A methionine on a surface loop of the target, a staphylococcal YdhK family protein, stands out at this site, its flexible, nonpolar side chain flanked by a histidine and a serine. Facing it is a helical minibinder of 63 residues.

Target sequence: MKHNDESKVPEDMTSTNEGEFKVGDKVTITAGHMPGMKGAEATVKGAYKTYAYVVSYKPTNGNEKVSNHKWVVNEEIKDAPKDGFSKGDTVKLEANHMSGMKGATANIDNVKKTTVYVVDYKSKDNGKIIKNHKWMTGNELKAR

Starting binder: MEEKLDRVAKKLSKYQGVGHYVNIAKNYIRKGKKKEAIQYLEEAAESHPDYFEVISIILRVLR

Predicted structure:
């Protein structure tokens, strides 16, 4: 199957209008997590209230540890409490943002109770549209 | 081949996923499985669109 669950938001996410940005807003990405991301023109596709985590984990595919990955959200972690996890907690990831993530044991490096955004953005490197990128925080975006 | 992959990893180390996917490719290359590395990465790019550019950079080295 060519399609997978990665492009979909978890069904139990809570949509919100409380954040700085709204669905349909034109923004510029200020974070540089991915090639072509920093400075990219983007459109907000979703806005959700949650706990966003920085995580470190050893991938299930036997590969070396991934450190300080931004971001996974509360709804992407097994047995997540409604009031979130704390820094230092050990958790099991249900997120599958990249190969070997789903099912990995991870450490919570940091937590933010915040609005997260799904964006479409145009890569600064090659002009390709990246659709439904999960996740950006408001601090990683600015009004365009 | 591994030398080229190491240069990619060093040059682009600040981007999420680069080290991870380079290591996957290197593991295949050490076993003499270049075709399998390409197939794995092609499927990964399809399954994980956020990492398409990262994976494509690595594929250009392998191809």
């Amino acid at each position: 199957m060519k399609h997978n669950d990665e492009s979909k938001v978890p069904e139990d996410m809570t949509s919100t209008n409380e954040g700085e940005f709204k669905v349909g807003d034109k923004v510029t990405i200020t974070a540089g997590h991915m090639p072509g991301m920093k400075g990219a023109e983007a459109t907000v596709k979703g806005a959700y209230k949650t706990y966003a985590y920085v995580v470190s984990y050893k991938p299930t595919n036997g590969n070396e540890k991934v450190s300080n990955h931004k971001w996974v959200v509360n709804e992407e972690i097994k047995d997540a409490p409604k009031d979130g996890f704390s820094k230092g907690d050990t958790v099991k990831l249900e997120a599958n943002h990249m190969s070997g993530m789903k099912g990995a044991t991870a450490n919570i490096d940091n937590v933010k109770k915040t609005t997260v955004y799904v964006v479409d953005y145009k890569s600064k490197d090659n002009g390709k549209i990246i659709k439904n990128h999960k996740w950006m925080t408001g601090n990683e975006l600015k009004a365009r | 081949m591994e030398e080229k992959l190491d240069r990619v990893a060093k040059k682009l180390s600040k981007y999420q996923g680069v080290g991870h996917y380079v290591n996957i490719a290197k593991n295949y290359i050490r076993k003499g499985k270049k075709k399998e590395a390409i197939q794995y990465l092609e499927e990964a790019a399809e399954s994980h669109p956020d990492y398409f550019e990262v994976i494509s950079i690595i594929l250009r080295v392998l191809r």

All structures and binding outcomes here come from computation, and none has been measured. Each variant is compared with the parent, the best design up to that point.

## Variant 1: H20N

Q: What happens when H20N puts a smaller amide in the binder's second helix?

A: Predicted binding is essentially unchanged, and the starting design remains the parent. His20 lies against the target's Pro59 and Met98 and hydrogen-bonds to the Ser99 backbone. Asn20 keeps Met98 but otherwise turns to the target's Asn63, touching it and making a backbone hydrogen bond. Binder Tyr40 loses its bond to target Asn61. The gains may roughly offset the losses.

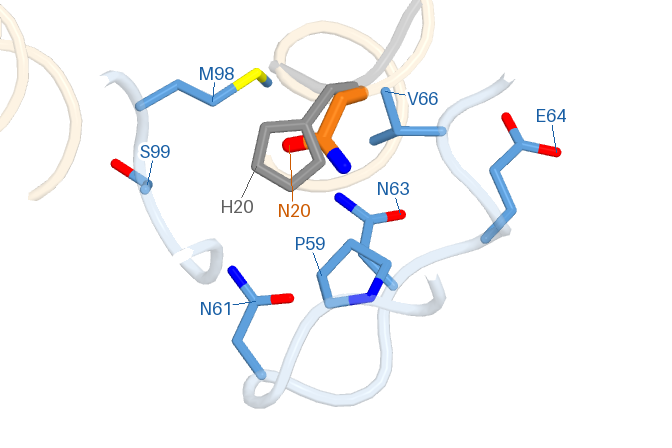
H20N near target Pro59, Asn63, Met98 and Ser99, with the old side chain gray, the new one orange and target residues blue. Each close-up shows one of several predicted models, with close polar atoms joined by dashes; only those that persist from model to model count as bonds in the text.

## Variant 2: E53Q

Q: How does E53Q, which removes a charge from the fourth helix, fare?

A: It is predicted to strengthen binding, and Gln53 is carried forward. Glu53 hydrogen-bonds to the target's Ser123 and Asn126 but sits close to the like charge of Asp125. Glutamine is similar in size, neutral and able to donate a hydrogen bond. It bonds to Asp125 and rests on target Pro35, so a repulsion appears to become an attraction. Elsewhere, binder His20 and Ile24 reach target Val66 and Asn63 respectively, while binder Phe52 slips away from target Lys128.

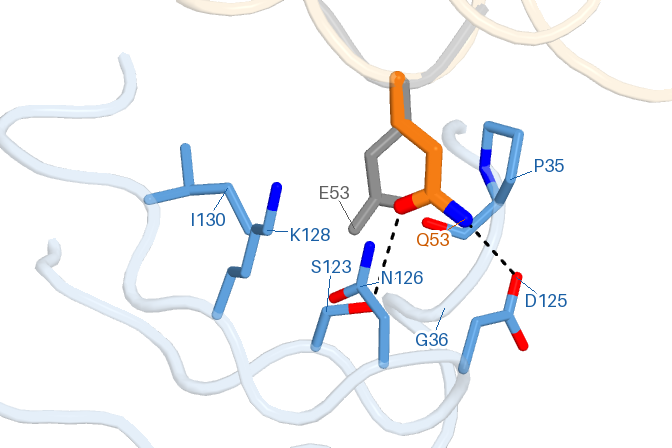
E53Q with target Pro35, Ser123, Asp125 and Asn126.

## Variant 3: H48E

Q: What does H48E do in the loop before the fourth helix?

A: It is predicted to destabilize the complex severely, so His48 stays. The histidine nestles against the target's Asn96, His97 and Met98 and hydrogen-bonds to the backbone of the first two. The variant cannot be placed reliably. Glutamate lacks a ring and cannot donate to backbone carbonyls, which probably makes it a poor partner for this loop.

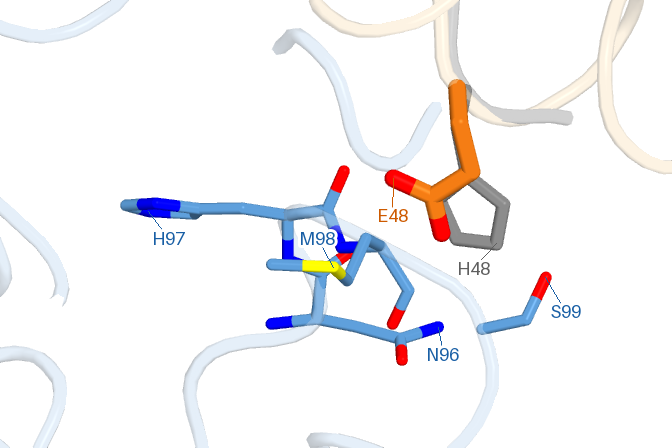
H48E, laid onto the parent's pose, beside target Asn96, His97, Met98 and Ser99.

## Variant 4: Y51R

Q: Y51R exchanges an aromatic ring in the fourth helix for a positive charge. What follows?

A: The variant comes out far behind in the prediction and is dropped. Tyr51 sits against the target's Met34, His97 and Met98, whereas arginine yields no dependable binding arrangement. Methionines pair well with aromatic faces, and a flexible, charged chain is likely a poor replacement.

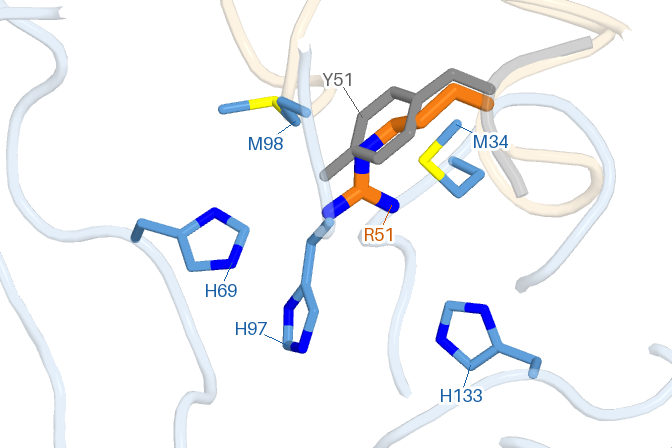
Y51R among target Met34, His69, His97 and Met98.

## Variant 5: Q16L

Q: What is the effect of Q16L, in the loop before the second helix?

A: Predicted binding weakens sharply, and the parent keeps Gln16. This residue touches the target's His33, pairs with it backbone to backbone, and hydrogen-bonds to the backbone of target Lys70. With leucine, the binder's position becomes uncertain. Backbone pairing remains chemically possible, so the missing side-chain amide is the likelier cause.

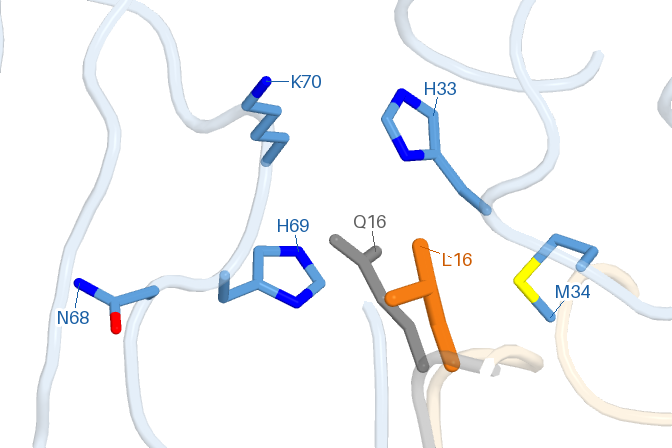
Q16L, laid onto the parent's pose, near target His33, His69 and Lys70.

## Variant 6: Q53F

Q: How does an aromatic ring at position 53, through Q53F, compare?

A: It comes out behind in the prediction, and Gln53 stays. Phe53 still meets the target's Pro35, but only leans on Asp125, where glutamine makes a hydrogen bond. A nonpolar ring beside a carboxylate may hinder its access to water while offering no bond in return.

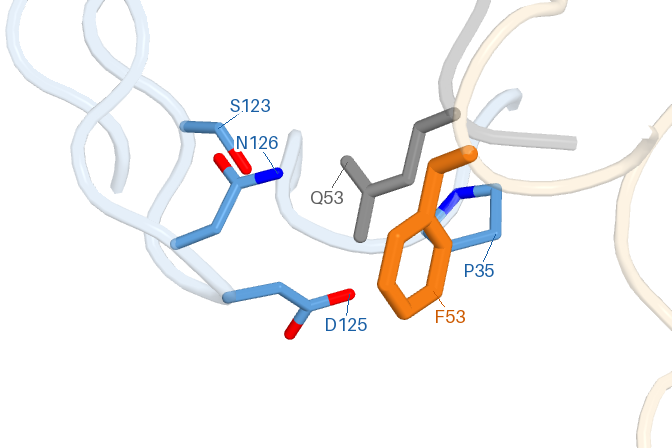
Q53F with target Pro35, Ser123, Asp125 and Asn126.

## Variant 7: I24G

Q: What results when I24G removes a side chain from the second helix?

A: A large loss of binding is predicted, so Ile24 is retained. Its only target contact is with Asn63, yet the glycine variant has no trustworthy docked position. That contact hardly explains so much. Glycine favors helices poorly and leaves a gap, so the binder's own structure may suffer.

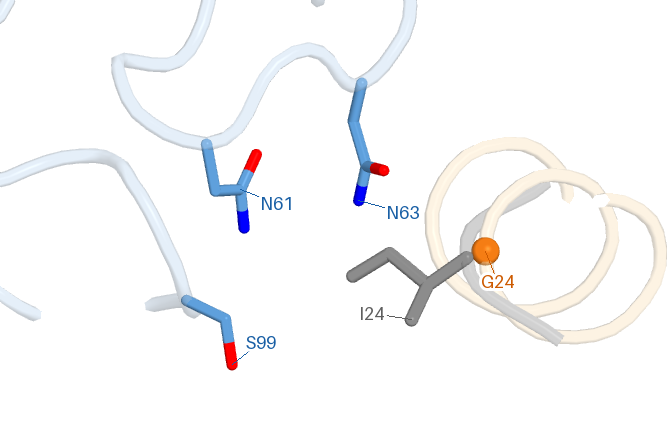
I24G near target Asn61, Asn63 and Ser99.

## Variant 8: N23Y

Q: What does N23Y, a bulkier residue in the same helix, bring?

A: It is predicted to diminish binding and is not kept. Asn23 hydrogen-bonds to the target's Glu64, while Tyr23 spreads over Gly62, Asn63 and Glu64 and bonds to Asn63. Binder His20 trades its contacts with Asn63 for a bond to target Asn61, and binder Gln16 and Ile57 gain contacts with target His69 and Pro35 respectively. These mixed changes give no clear cause, though the ring may crowd the polar loop.

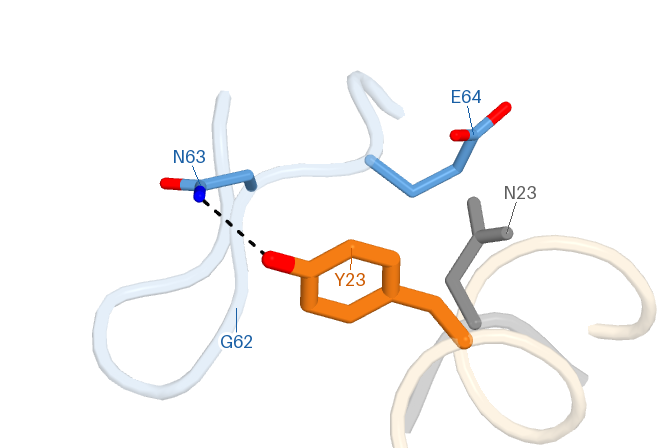
N23Y beside target Gly62, Asn63 and Glu64.

## Variant 9: Y40T

Q: How does the complex respond to Y40T in the third helix?

A: The substitution is predicted to destabilize it, so Tyr40 remains. Tyrosine hydrogen-bonds to the target's Asn61 and touches Ser99. Threonine also has a hydroxyl but makes no lasting target contact, presumably because it is too short. Binder His20, Ile24 and Gln53 also lose touch with target Val66, Asn63 and Pro35, respectively.

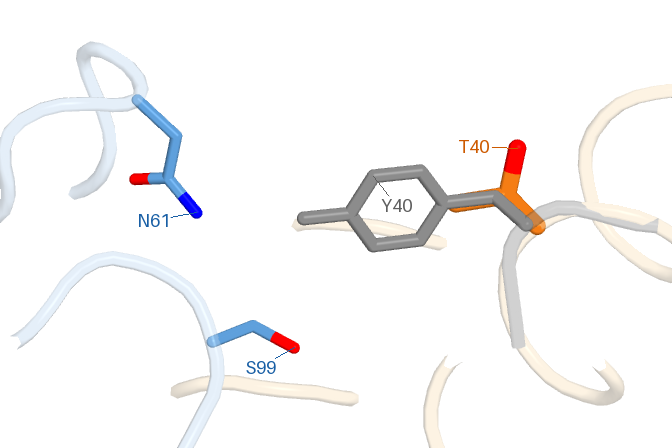
Y40T with target Asn61 and Ser99.

## Variant 10: D50E

Q: D50E lengthens an acidic side chain early in the fourth helix. What is the outcome?

A: The prediction puts it far behind, and it is discarded. Asp50 touches and hydrogen-bonds to the target's His133, but with glutamate no convincing complex emerges. The charge is the same, which points to length. The extra methylene may misplace the carboxylate or bring it too near target Glu6.

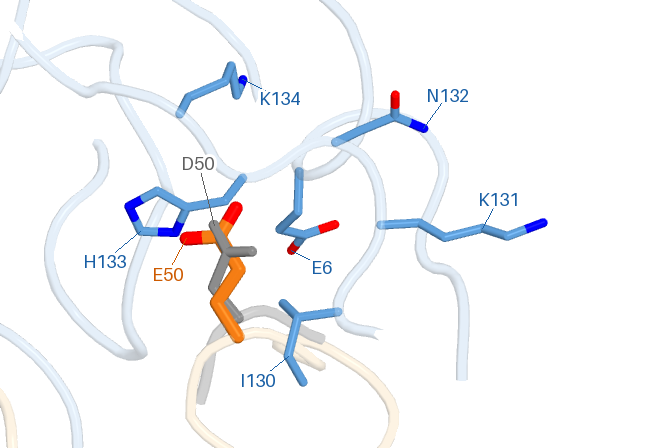
D50E near target Glu6 and His133.

## Variant 11: F52E

Q: What happens when F52E replaces a ring in the fourth helix with an acid?

A: Binding is predicted to strengthen, and Glu52 joins Gln53 in the new parent. Phe52 only grazes the target's Lys128, whereas Glu52 forms a salt bridge with it. A polar group plausibly suits this spot better than an underused hydrophobic ring. Binder Gln16 also gains a bond to target His69, and binder Asn23 takes over from His20 in bonding to target Asn63.

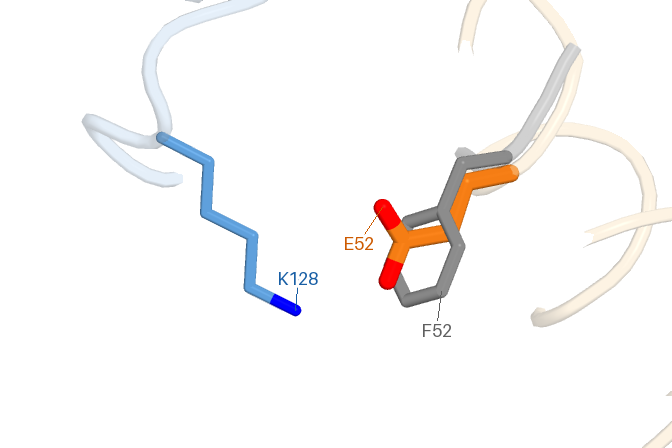
F52E with target Lys128.

## Variant 12: Y51I

Q: How does Y51I, a branched hydrophobic residue at position 51, perform?

A: It is predicted to weaken binding greatly, so Tyr51 stays. In place of tyrosine's fit against target Met34, His97 and Met98, there is no reliable interface. Taken with Y51R, this suggests that neither length nor hydrophobicity is enough, and that the broad, flat ring matters.

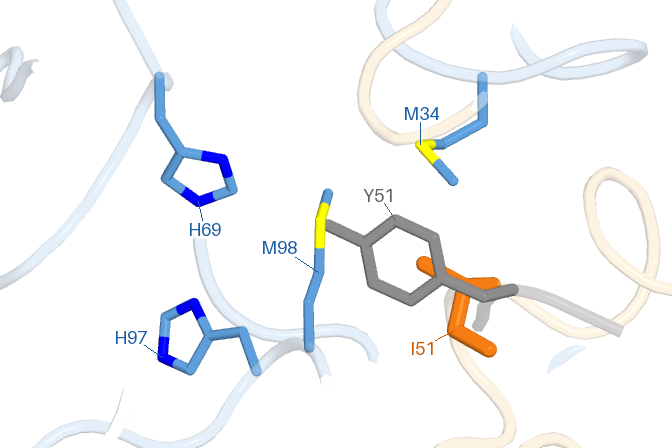
Y51I among target Met34, His69, His97 and Met98.

## Variant 13: H20Q

Q: What does H20Q, a longer amide than asparagine, do at position 20?

A: Predicted binding drops steeply, and His20 is kept. Gln20 gives up histidine's contacts with target Pro59, Met98 and Ser99 for a backbone hydrogen bond to Asn63 and a touch on Val66. Binder Asn23 and Asn27 lose bonds to Asn63, and binder Tyr40 its bond to target Asn61. The tolerated Asn20 retains Met98, which may explain the difference, although it has a different parent.

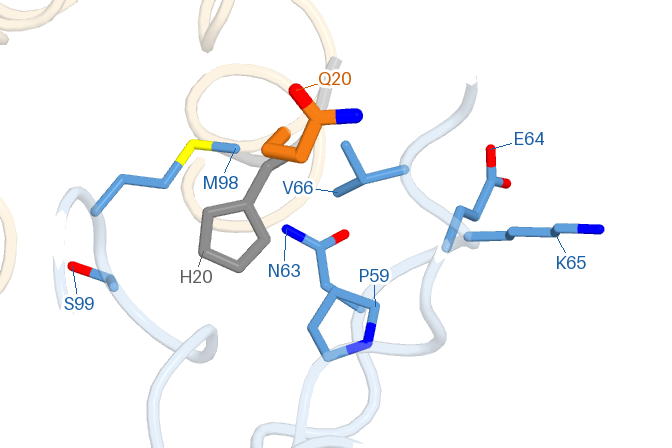
H20Q near target Pro59, Asn63, Val66, Met98 and Ser99.

## Variant 14: Q53L

Q: Where does Q53L, a nonpolar residue of similar size, leave the design?

A: It falls behind in the prediction and is set aside. In this parent, Gln53 touches the target's Pro35 and Asp125 and hydrogen-bonds to Ser123 and Asp125. Leucine preserves the packing but cannot make the bonds, suggesting that filling the space is only part of the job.

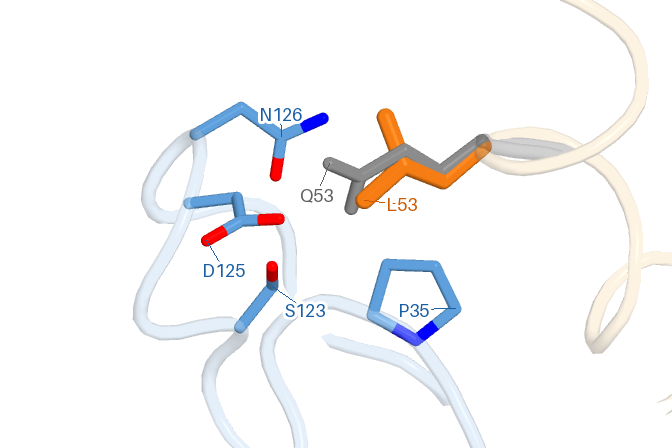
Q53L with target Pro35, Ser123, Asp125 and Asn126.

## Variant 15: Q53H

Q: And what of Q53H, which offers a polar ring?

A: Histidine is predicted to diminish binding, leaving Gln53 in place. It touches target Pro35 and Asp125 but forms no hydrogen bond to Ser123 or Asp125. Although histidine can donate such bonds, its rigid ring probably cannot aim them as the flexible amide does.

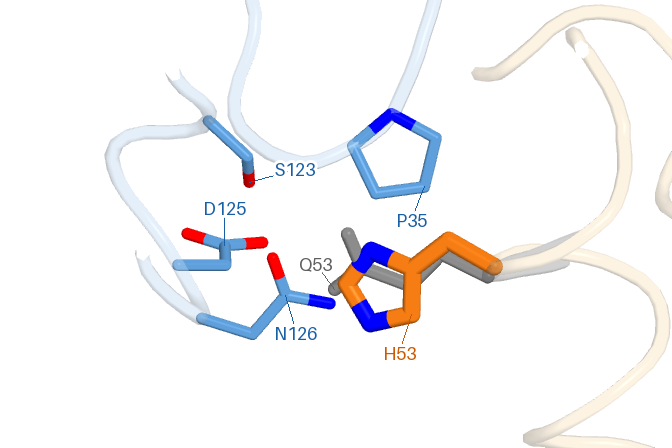
Q53H with target Pro35, Ser123, Asp125 and Asn126.

## Variant 16: D50S

Q: What comes of D50S, which makes position 50 smaller and neutral?

A: It is predicted to boost binding, and Ser50 enters the parent. Like aspartate, serine hydrogen-bonds to the target's His133, though it no longer nestles against it. It adds hydrogen bonds to target Glu6, including through the backbone. Removing a negative charge likely lets Glu6 approach, and a preference for short side chains also fits D50E. Meanwhile, binder Asn23 exchanges a hydrogen bond to target Asn63 for packing.

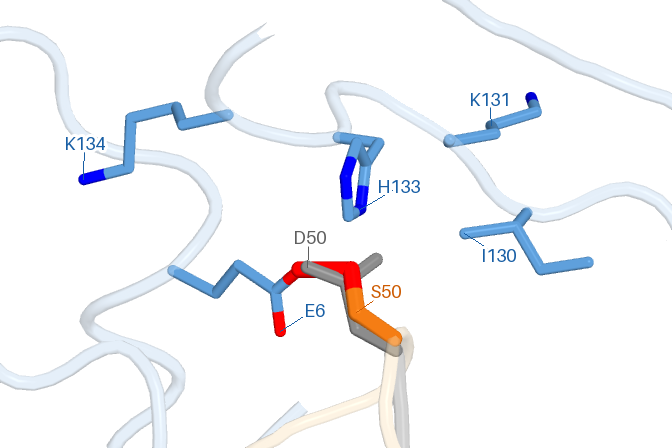
D50S near target Glu6 and His133.

## Variant 17: E52Q

Q: What changes when E52Q neutralizes position 52?

A: The prediction is about level, so Glu52 stays. Gln52 gives up the salt bridge with target Lys128 and lies against Ile130, while binder His48 gains contact with target Ser99. The salt bridge therefore seems dispensable, and some of the predicted benefit of F52E may come from simply replacing the ring with a polar side chain.

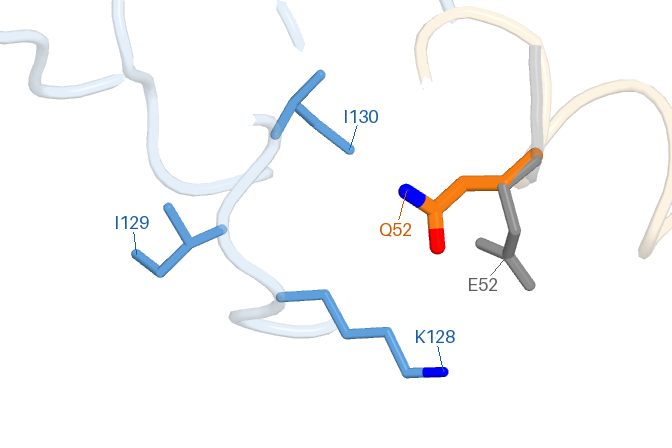
E52Q with target Lys128 and Ile130.

## The resulting design

The best design carries D50S+F52E+E53Q, all in the fourth helix. It comes out far ahead of the start in the prediction, with a confidently modelled interface.

Final binder: MEEKLDRVAKKLSKYQGVGHYVNIAKNYIRKGKKKEAIQYLEEAAESHPSYEQVISIILRVLR

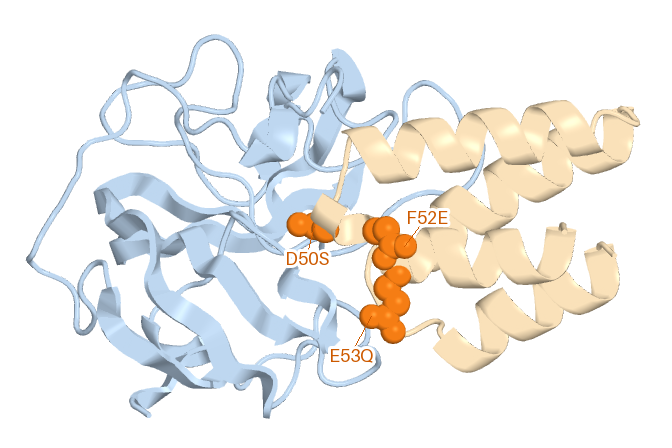
The whole final complex, with the target pale blue, the binder pale orange and the side chains that differ from the start as orange spheres.

## What this target wants

The predictions favor rings around the target's Met98: binder Tyr51 against Met34, His97 and Met98, and binder His48 along the Asn96 to Met98 backbone. Binder His20 also belongs here, with asparagine tolerated but glutamine strongly disfavored. Binder Tyr15, Tyr21 and Val54 add contacts, though their importance is untested.

Around this center, the predictions favor polar groups of suitable reach: binder Gln16 for the target's Lys70 backbone, Tyr40 for Asn61, and Asn23 for the loop around Asn63. In the fourth helix they favor a small hydroxyl at 50 for target Glu6 and His133, glutamate or glutamine at 52 near Lys128, and a neutral amide at 53 for Ser123 and Asp125.

They argue against acids at binder positions 48, 50 and 53, arginine or isoleucine at 51, and glycine in place of Ile24. They also disfavor trading a hydrogen-bonding amide for bulk or hydrophobicity at 16, 23 or 53.